Mutating a nanobody against an Ornithobacterium rhinotracheale DUF3553 protein

The target is a DUF3553 domain-containing protein from Ornithobacterium rhinotracheale.

Target sequence: MQREEIRPFLVVQKFVPIPAKYLEPRQYIYEYGIVVQVLKQENNVEVLFSGRSWISFDNNHMLYHRVVVKREETDFIDLKKESR

Starting nanobody, numbered sequentially along the chain: QVQLVESGGGLVQPGGSLRLSCAASGSIDSLNLMGWYRQAPGKQRELVAHIFAFGRTDYADSVKGRFTISRDNAKNTVYLQMNSLKPEDTAVYYCNEDGGYIVINGSRSPLGSDSWGQGTQVTVSS

Predicted complex (target, then binder):
């Protein structure tokens, strides 16, 4: 069911490279989710993401952490036109 | 896309120093990954240094303690300070930008294409 008064938003997120050895709890990682715990070892890092099992990465394995989250409003008129 | 231009290369004696600059033609997002790479004749291009969002840096083992990457966001410029230069540092040095990608309402843009400079020659010889 469509809602007549939905304000349209663009949720824009920017993800930038980060090596697995630099992961920290609470970071949001593209396609993996939120880091819960990190255990650093000599050549790899073990990472627990929220709702998942532990995953091992080589230290320099490149992941993408979220660095920007913003909401941008769009024109109400376009939404009302589409809902018809 | 932003154009990157490297400068500061040249001929230097072993033990000497050079400072490379990578100037961007437009604004560079300070959150983007910037890097220096090098390629010696007959070899593959290799990482020299990265500077990540929020200022963390990483270096190839062969240059740790001798090279320093830094960023001046006001000048849209990334630097590589090279000290205690050795003949094995001889190469063409390239600057690179990787901005990752943008996700809009759950849909991702393609993983960004790299931006590369044309390179600057560094030669370390007696």
């Amino acid at each position: 069911m469509q809602r007549e008064e939905i304000r349209p938003f663009l949720v824009v997120q920017k993800f930038v490279p980060i090596p697995a050895k630099y992961l920290e709890p609470r970071q949001y990682i593209y396609e993996y989710g939120i880091v819960v715990q990190v255990l650093k070892q000599e050549n790899n890092v073990e990472v627990l993401f929220s709702g998942r099992s532990w995953i091992s990465f080589d230290n320099n394995h490149m992941l993408y952490h979220r660095v920007v989250v913003k909401r941008e409003e769009t024109d109400f008129i376009d939404l009302k036109k589409e809902s018809r | 896309q932003v154009q990157l231009v490297e400068s500061g290369g040249g001929l230097v004696q072993p033990g000497g120093s050079l400072r490379l600059s990578c100037a961007a033609s437009g604004s560079i997002d300070s959150l983007n990954l910037m890097g220096w790479y090098r390629q010696a004749p007959g070899k593959q291009r290799e990482l020299v240094a990265h500077i990540f969002a929020f200022g963390r840096t990483d270096y190839a083992d062969s240059v740790k303690g001798r090279f320093t990457i830094s960023r001046d966001n006001a000048k849209n410029t990334v630097y590589l300070q090279m000290n205690s230069l050795k003949p094995e540092d001889t190469a063409v040095y390239y600057c690179n930008e990787d901005g990752g990608y943008i996700v809009i309402n759950g849909s991702r843009s393609p993983l960004g294409s790299d931006s590369w400079g044309q390179g600057t020659q560094v030669t370390v010889s007696s």

All structures and effects described here are computed predictions, and none has been checked by experiment.

1. The first candidate mutates nanobody leucine 33 to aspartate and isoleucine 104 to valine. Predicted binding is much weaker, and no reliable complex emerges. Leu33 in CDR1 had rested against target Pro17, and Ile104 in CDR3 against target Leu10. A charge beside the nonpolar proline ring is plausibly costly, but this pair cannot separate the two effects.

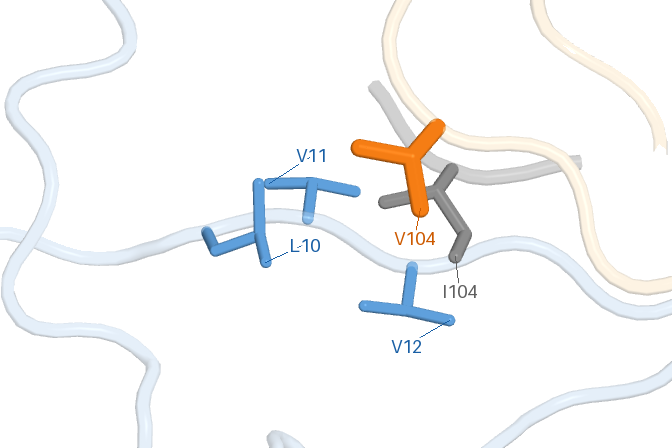
Isoleucine 104 to valine near target Leu10, Val11 and Val12, with the old side chain gray, the new one orange and target residues blue. In every panel, a dashed line is a polar contact in that particular model; the discussion ignores those that don't recur across predictions.

2. Changing aspartate 98 to arginine in CDR3 is predicted to weaken binding. Asp98 lies against target Pro17, which the arginine only grazes. Nanobody Ile102 gains contact with target Val12, but Asn32 and Gly99 lose their hydrogen bonds to target Lys14, and Phe52 leaves target Met62. The longer, oppositely charged side chain seems to unsettle neighbouring loops.

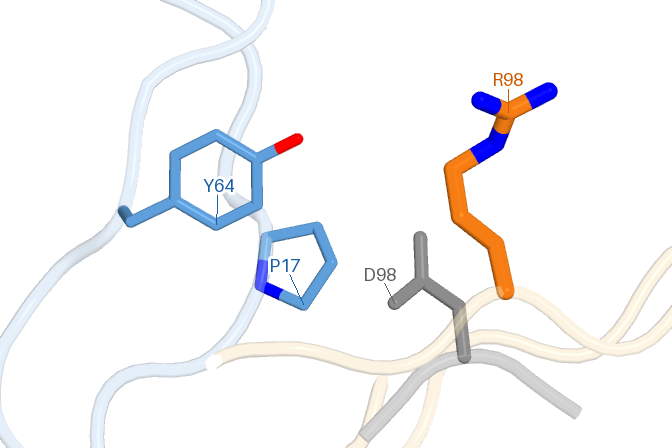
Aspartate 98 to arginine, with target Pro17 and Tyr64.

3. With aspartate 29 to glutamate and leucine 111 to aspartate, the modelled interaction gets much weaker and the nanobody has no dependable placement. Asp29 in CDR1 had formed a salt bridge with target Lys14, while Leu111 in CDR3 had no lasting target contact. Glutamate keeps the charge, so its extra length may matter, or Asp111 may disturb the loop.

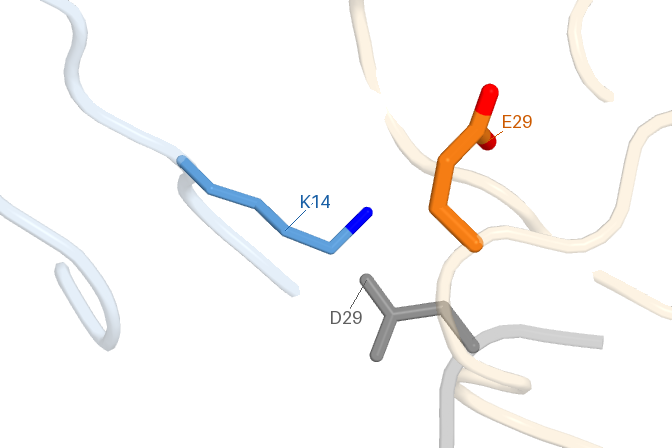
Aspartate 29 to glutamate, with target Lys14.

4. Next come aspartate 29 to arginine and glycine 100 to leucine. Predicted binding is far weaker, with no convincing bound arrangement. Arginine would bring a positive charge to target Lys14 in place of the salt bridge. Gly100 in CDR3 skims target Phe15, Val16, Pro17 and Tyr64, where leucine may not fit. Either could be responsible.

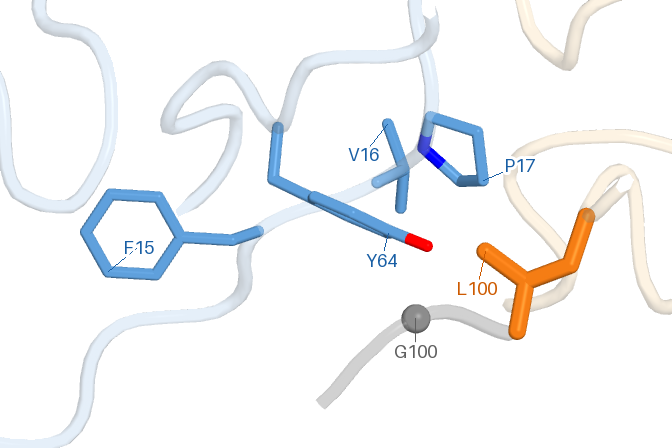
Glycine 100 to leucine, with target Phe15, Val16, Pro17 and Tyr64.

5. Combining aspartate 29 to tyrosine with phenylalanine 52 to methionine is predicted to weaken binding greatly. Tyr29 finds no stable partner, and both it and nanobody Ile102 are out of contact with target Lys14. In CDR2, Phe52 had covered target Pro19, Tyr22 and Met62, whereas methionine reaches only Tyr22. Charge pairing and nonpolar contact are lost together.

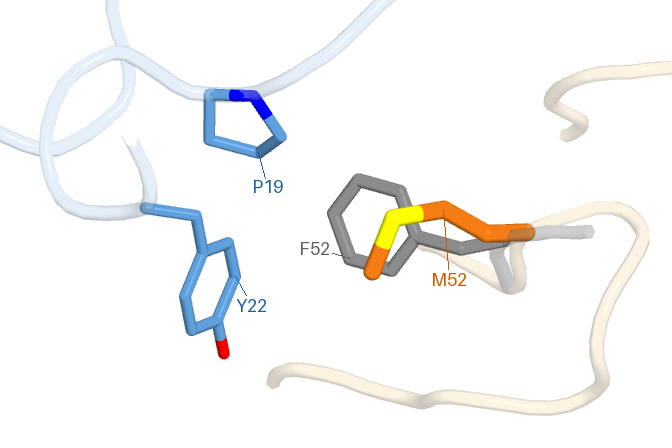
Phenylalanine 52 to methionine, with target Pro19 and Tyr22.

6. After leucine 33 to isoleucine and arginine 108 to isoleucine, the modelled interaction gets weaker. Ile33 keeps target Pro17 and adds Val16, while Ile108 in CDR3 touches target Tyr30 as the arginine did. These contacts do not explain the decline.

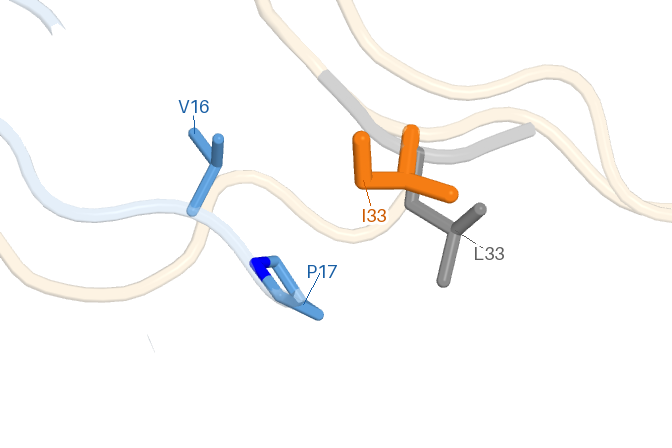
Leucine 33 to isoleucine, with target Val16 and Pro17.

7. Asparagine 105 to serine, in CDR3, leaves predicted binding about the same. Serine preserves the hydrogen bonding to the backbone of target Val11 but gives up contact with Leu10, and nanobody Gly99 loses its hydrogen bond to target Lys14. The lost contacts appear dispensable, and the starting nanobody remains the best design so far.

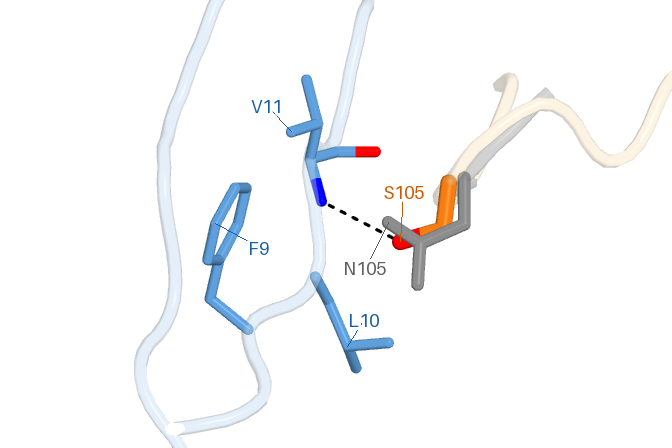
Asparagine 105 to serine, with target Phe9, Leu10 and Val11.

8. This candidate pairs aspartate 29 to tyrosine with asparagine 32 to tyrosine. Predicted binding is much weaker, and the binding mode becomes uncertain. Both original CDR1 residues engaged target Lys14, Asp29 by a salt bridge and Asn32 by a hydrogen bond. Bulky rings are probably poor substitutes for these compact polar groups.

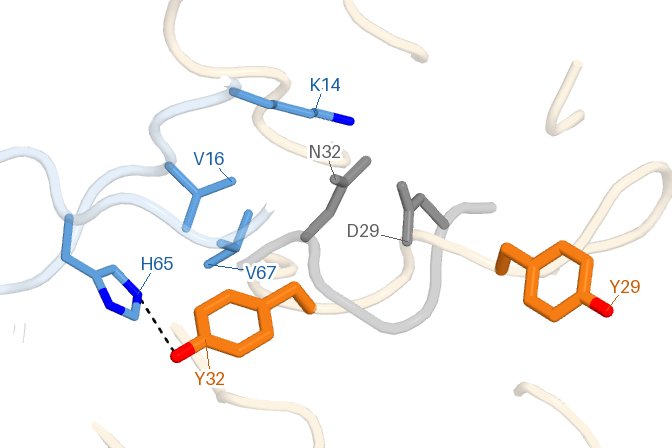
Asparagine 32 to tyrosine and aspartate 29 to tyrosine, with target Lys14, Val16, His65 and Val67.

9. Aspartate 29 to tyrosine together with aspartate 58 to tryptophan is predicted to weaken binding sharply, leaving no trustworthy complex. Asp58 in CDR2 had paired with target Lys21, as Asp29 had with target Lys14. Neither aromatic replacement can balance a lysine's charge, although their separate costs are unknown.

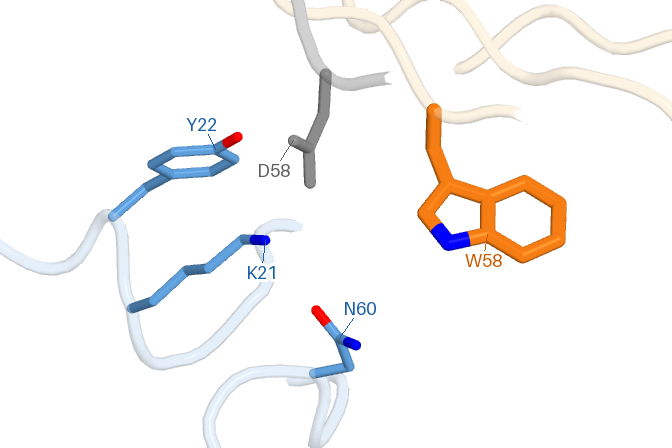
Aspartate 58 to tryptophan, with target Lys21, Tyr22 and Asn60.

10. For glycine 99 to arginine in CDR3, the modelled interaction is essentially unchanged. The hydrogen bond to target Lys14 involves the backbone and survives, while the new side chain adds no contact. The position seems to tolerate bulk without profiting from it, and the mutation is not kept.

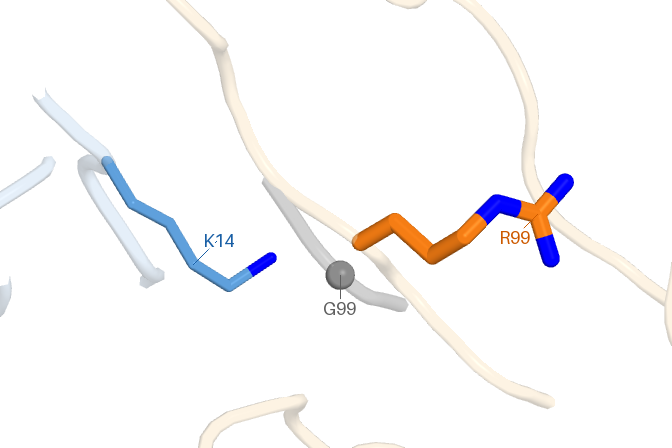
Glycine 99 to arginine, with target Lys14.

11. With alanine 53 to leucine and tyrosine 101 to isoleucine, predicted binding is stronger. In CDR2, Ala53 only brushed target Val16 and His65, whereas leucine reaches target Val67. In CDR3, Ile101 retains the tyrosine's backbone pairing with target Phe15 and its contacts with Tyr30 and Tyr64. Nanobody Phe54 loses target His65, and Gly99 its hydrogen bond to target Lys14. A closer nonpolar fit may outweigh these losses. Both mutations carry forward in the new best design so far.

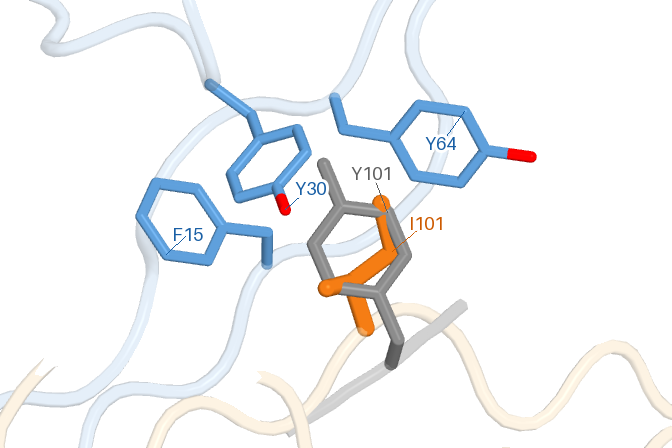
Tyrosine 101 to isoleucine, with target Phe15, Tyr30 and Tyr64.

12. Reverting isoleucine 101 to tyrosine is predicted to weaken binding greatly. Tyr101 keeps target Phe15 and Tyr64 but misses Tyr30. Nanobody Asn32 and Ile102 both release target Lys14, while Leu33, Asp98 and Ile102 gain target Met62, Tyr64 and Val12, respectively. Isoleucine therefore matters when Leu53 is present, perhaps because the larger ring now forces the interface to shift.

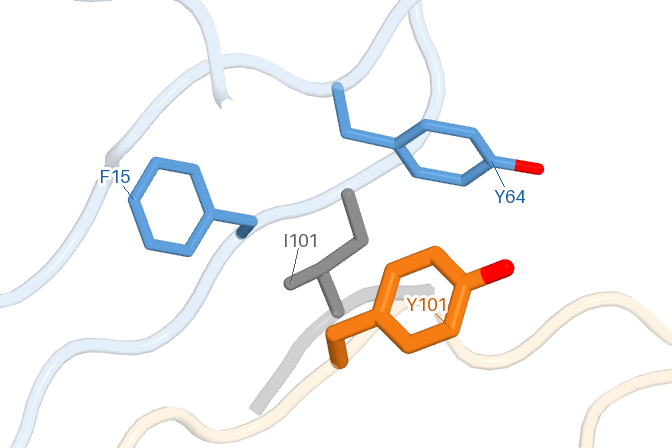
Isoleucine 101 to tyrosine, with target Phe15 and Tyr64.

13. The modelled interaction gets weaker with phenylalanine 52 to methionine and arginine 56 to lysine, both in CDR2. Met52 holds target Pro19 and Tyr22 but loses Met62, and Lys56 lies against Tyr22 as arginine did. The flat groups of phenylalanine and arginine may suit this ring-rich patch better than flexible chains.

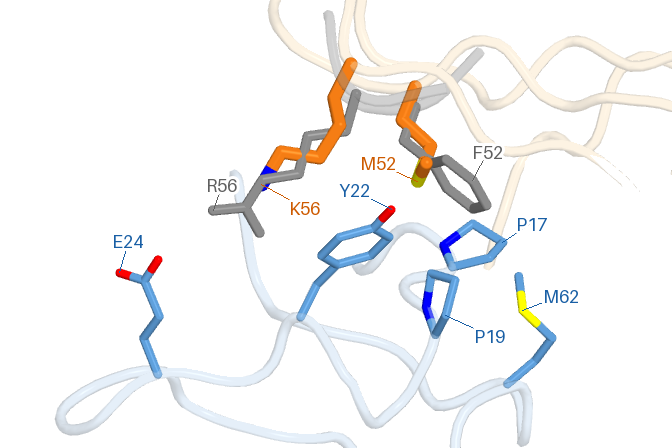
Phenylalanine 52 to methionine and arginine 56 to lysine, with target Pro19, Tyr22, Glu24 and Met62.

14. When aspartate 29 to serine accompanies isoleucine 101 to tyrosine, predicted binding is far weaker and no well-defined complex forms. Serine cannot reproduce the salt bridge to target Lys14. However, Tyr101 alone was already very costly at the target's Tyr30 and Tyr64 patch, so this says little about serine itself.

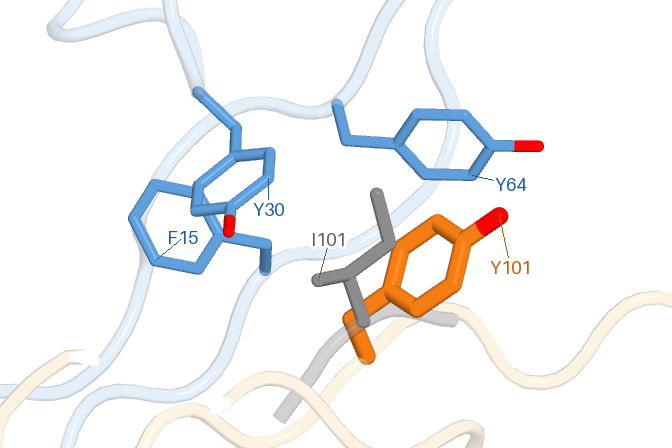
Isoleucine 101 to tyrosine, with target Phe15, Tyr30 and Tyr64.

15. Mutating aspartate 29 to tryptophan and leucine 31 to valine in CDR1 makes the modelled interaction much weaker. Trp29 leans against target Lys14 but cannot pair with its charge, and the shorter Val31 loses leucine's contact with target Val67. Nanobody Asp58 also loses a hydrogen bond to target Tyr22. Touching the lysine seems insufficient, though valine may share the cost.

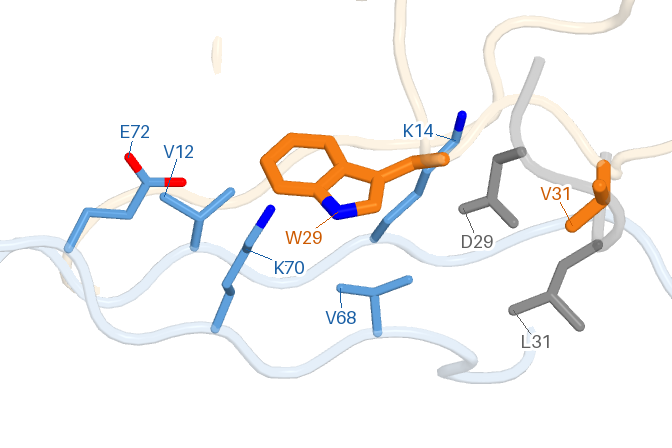
Aspartate 29 to tryptophan and leucine 31 to valine, with target Val12, Lys14 and Val68.

16. Leucine 53 to histidine is predicted to strengthen binding. Histidine keeps the contact with target Val67 and also touches and hydrogen-bonds to target His65. Next door, nanobody Phe54 gains target Ile18, Tyr22 and His65, although Phe52 loses target Met62. A polar ring appears to suit this partly polar, partly nonpolar site. His53 joins Ile101 in the best design so far.

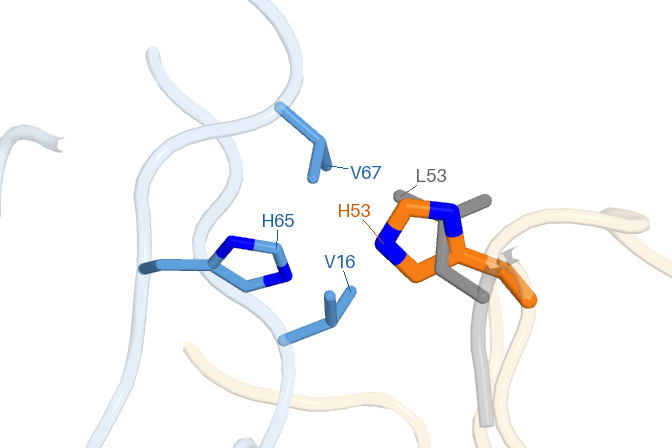
Leucine 53 to histidine, with target Val16, His65 and Val67.

17. With isoleucine 101 to serine, predicted binding is much weaker. The backbone still pairs with target Phe15, but the small polar side chain reaches neither Tyr30 nor Tyr64. Nanobody Arg108 picks up target Tyr30 without making up the loss. Backbone pairing alone seems inadequate here without nonpolar bulk between the rings.

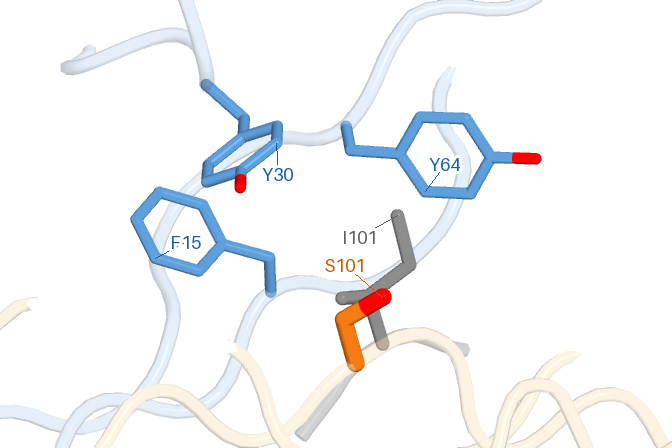
Isoleucine 101 to serine, with target Phe15, Tyr30 and Tyr64.

18. Glycine 100 to serine plus valine 103 to alanine, both in CDR3, is predicted to weaken binding substantially. Ala103 keeps the backbone pairing with target Gln13 but loses Phe15 and Tyr30, while Ser100 meets target Lys14. Nanobody His53 gains target Val16 and Ile101 gains side-on contact with target Phe15, but Phe54 leaves target His65. Lost cover over the aromatic rings is a likely cause, though serine may contribute.

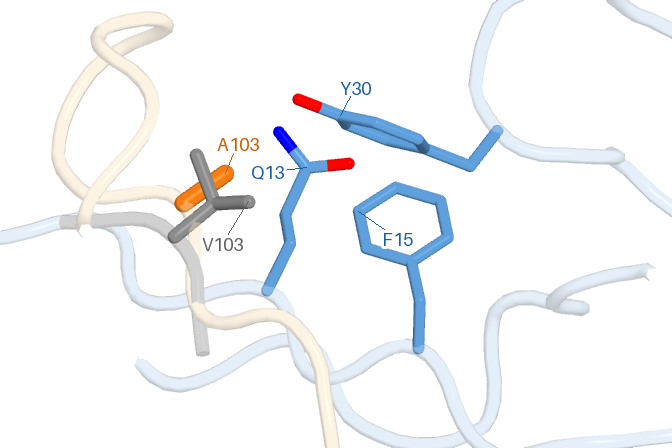
Valine 103 to alanine, with target Gln13, Phe15 and Tyr30.

19. Isoleucine 104 to valine leaves the modelled interaction about as strong as before, and is not kept. Isoleucine here only skirts target Leu10, Val11 and Val12, while valine settles against Leu10. This tolerance points to Asp33 as the main problem in the first candidate, although the surrounding design differs.

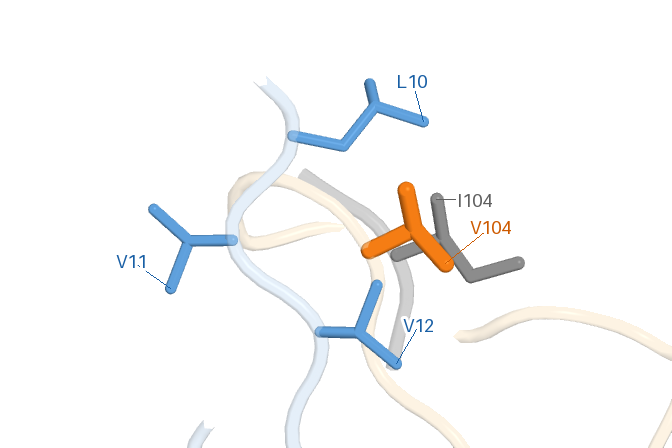
Isoleucine 104 to valine, with target Leu10, Val11 and Val12.

The best design overall is candidate 16, which differs from the start by alanine 53 to histidine and tyrosine 101 to isoleucine. Its predicted binding is much stronger than the starting nanobody's, and its interface is modelled with confidence.

Final sequence: QVQLVESGGGLVQPGGSLRLSCAASGSIDSLNLMGWYRQAPGKQRELVAHIFHFGRTDYADSVKGRFTISRDNAKNTVYLQMNSLKPEDTAVYYCNEDGGIIVINGSRSPLGSDSWGQGTQVTVSS

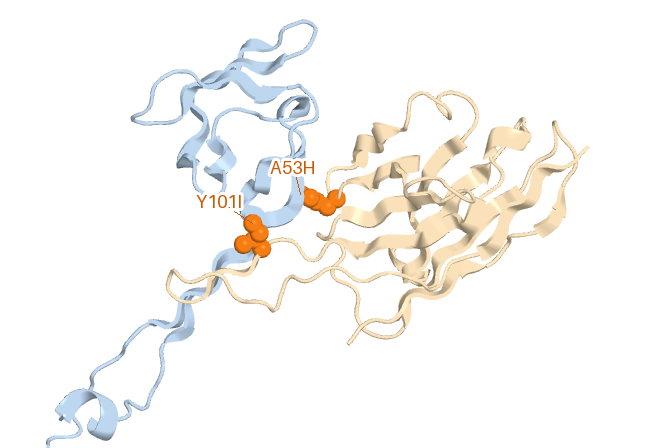
The whole final complex, with the target pale blue, the nanobody pale orange and the side chains that differ from the start as orange spheres.

Against this target, the predictions favor a CDR3 that runs along the exposed strand, with nanobody positions 101, 103 and 105 pairing with the backbones of target Phe15, Gln13 and Val11. They also favor branched nonpolar side chains over the nearby aromatic rings: Ile101 against target Tyr30 and Tyr64, and Val103 against target Phe15 and Tyr30. In CDR2, histidine is the preferred residue tried at 53, serving both target His65 and Val67, flanked by Phe52 and Phe54 over the target's Ile18, Pro19 and Tyr22.

The favored design also keeps Asp29 and Asn32 at target Lys14, Asp58 at target Lys21, and Leu31 and Leu33 on target Val67 and Pro17. Every candidate lacking Asp29 has much weaker predicted binding, though each carries a second mutation. The predictions argue against serine at 101, tyrosine at 101 alongside Leu53, and arginine at 98. Less directly, they disfavor a charge at 33, methionine at 52 and trimming Val103. Positions 99, 104 and 105 accept the single mutations tried, with no predicted gain.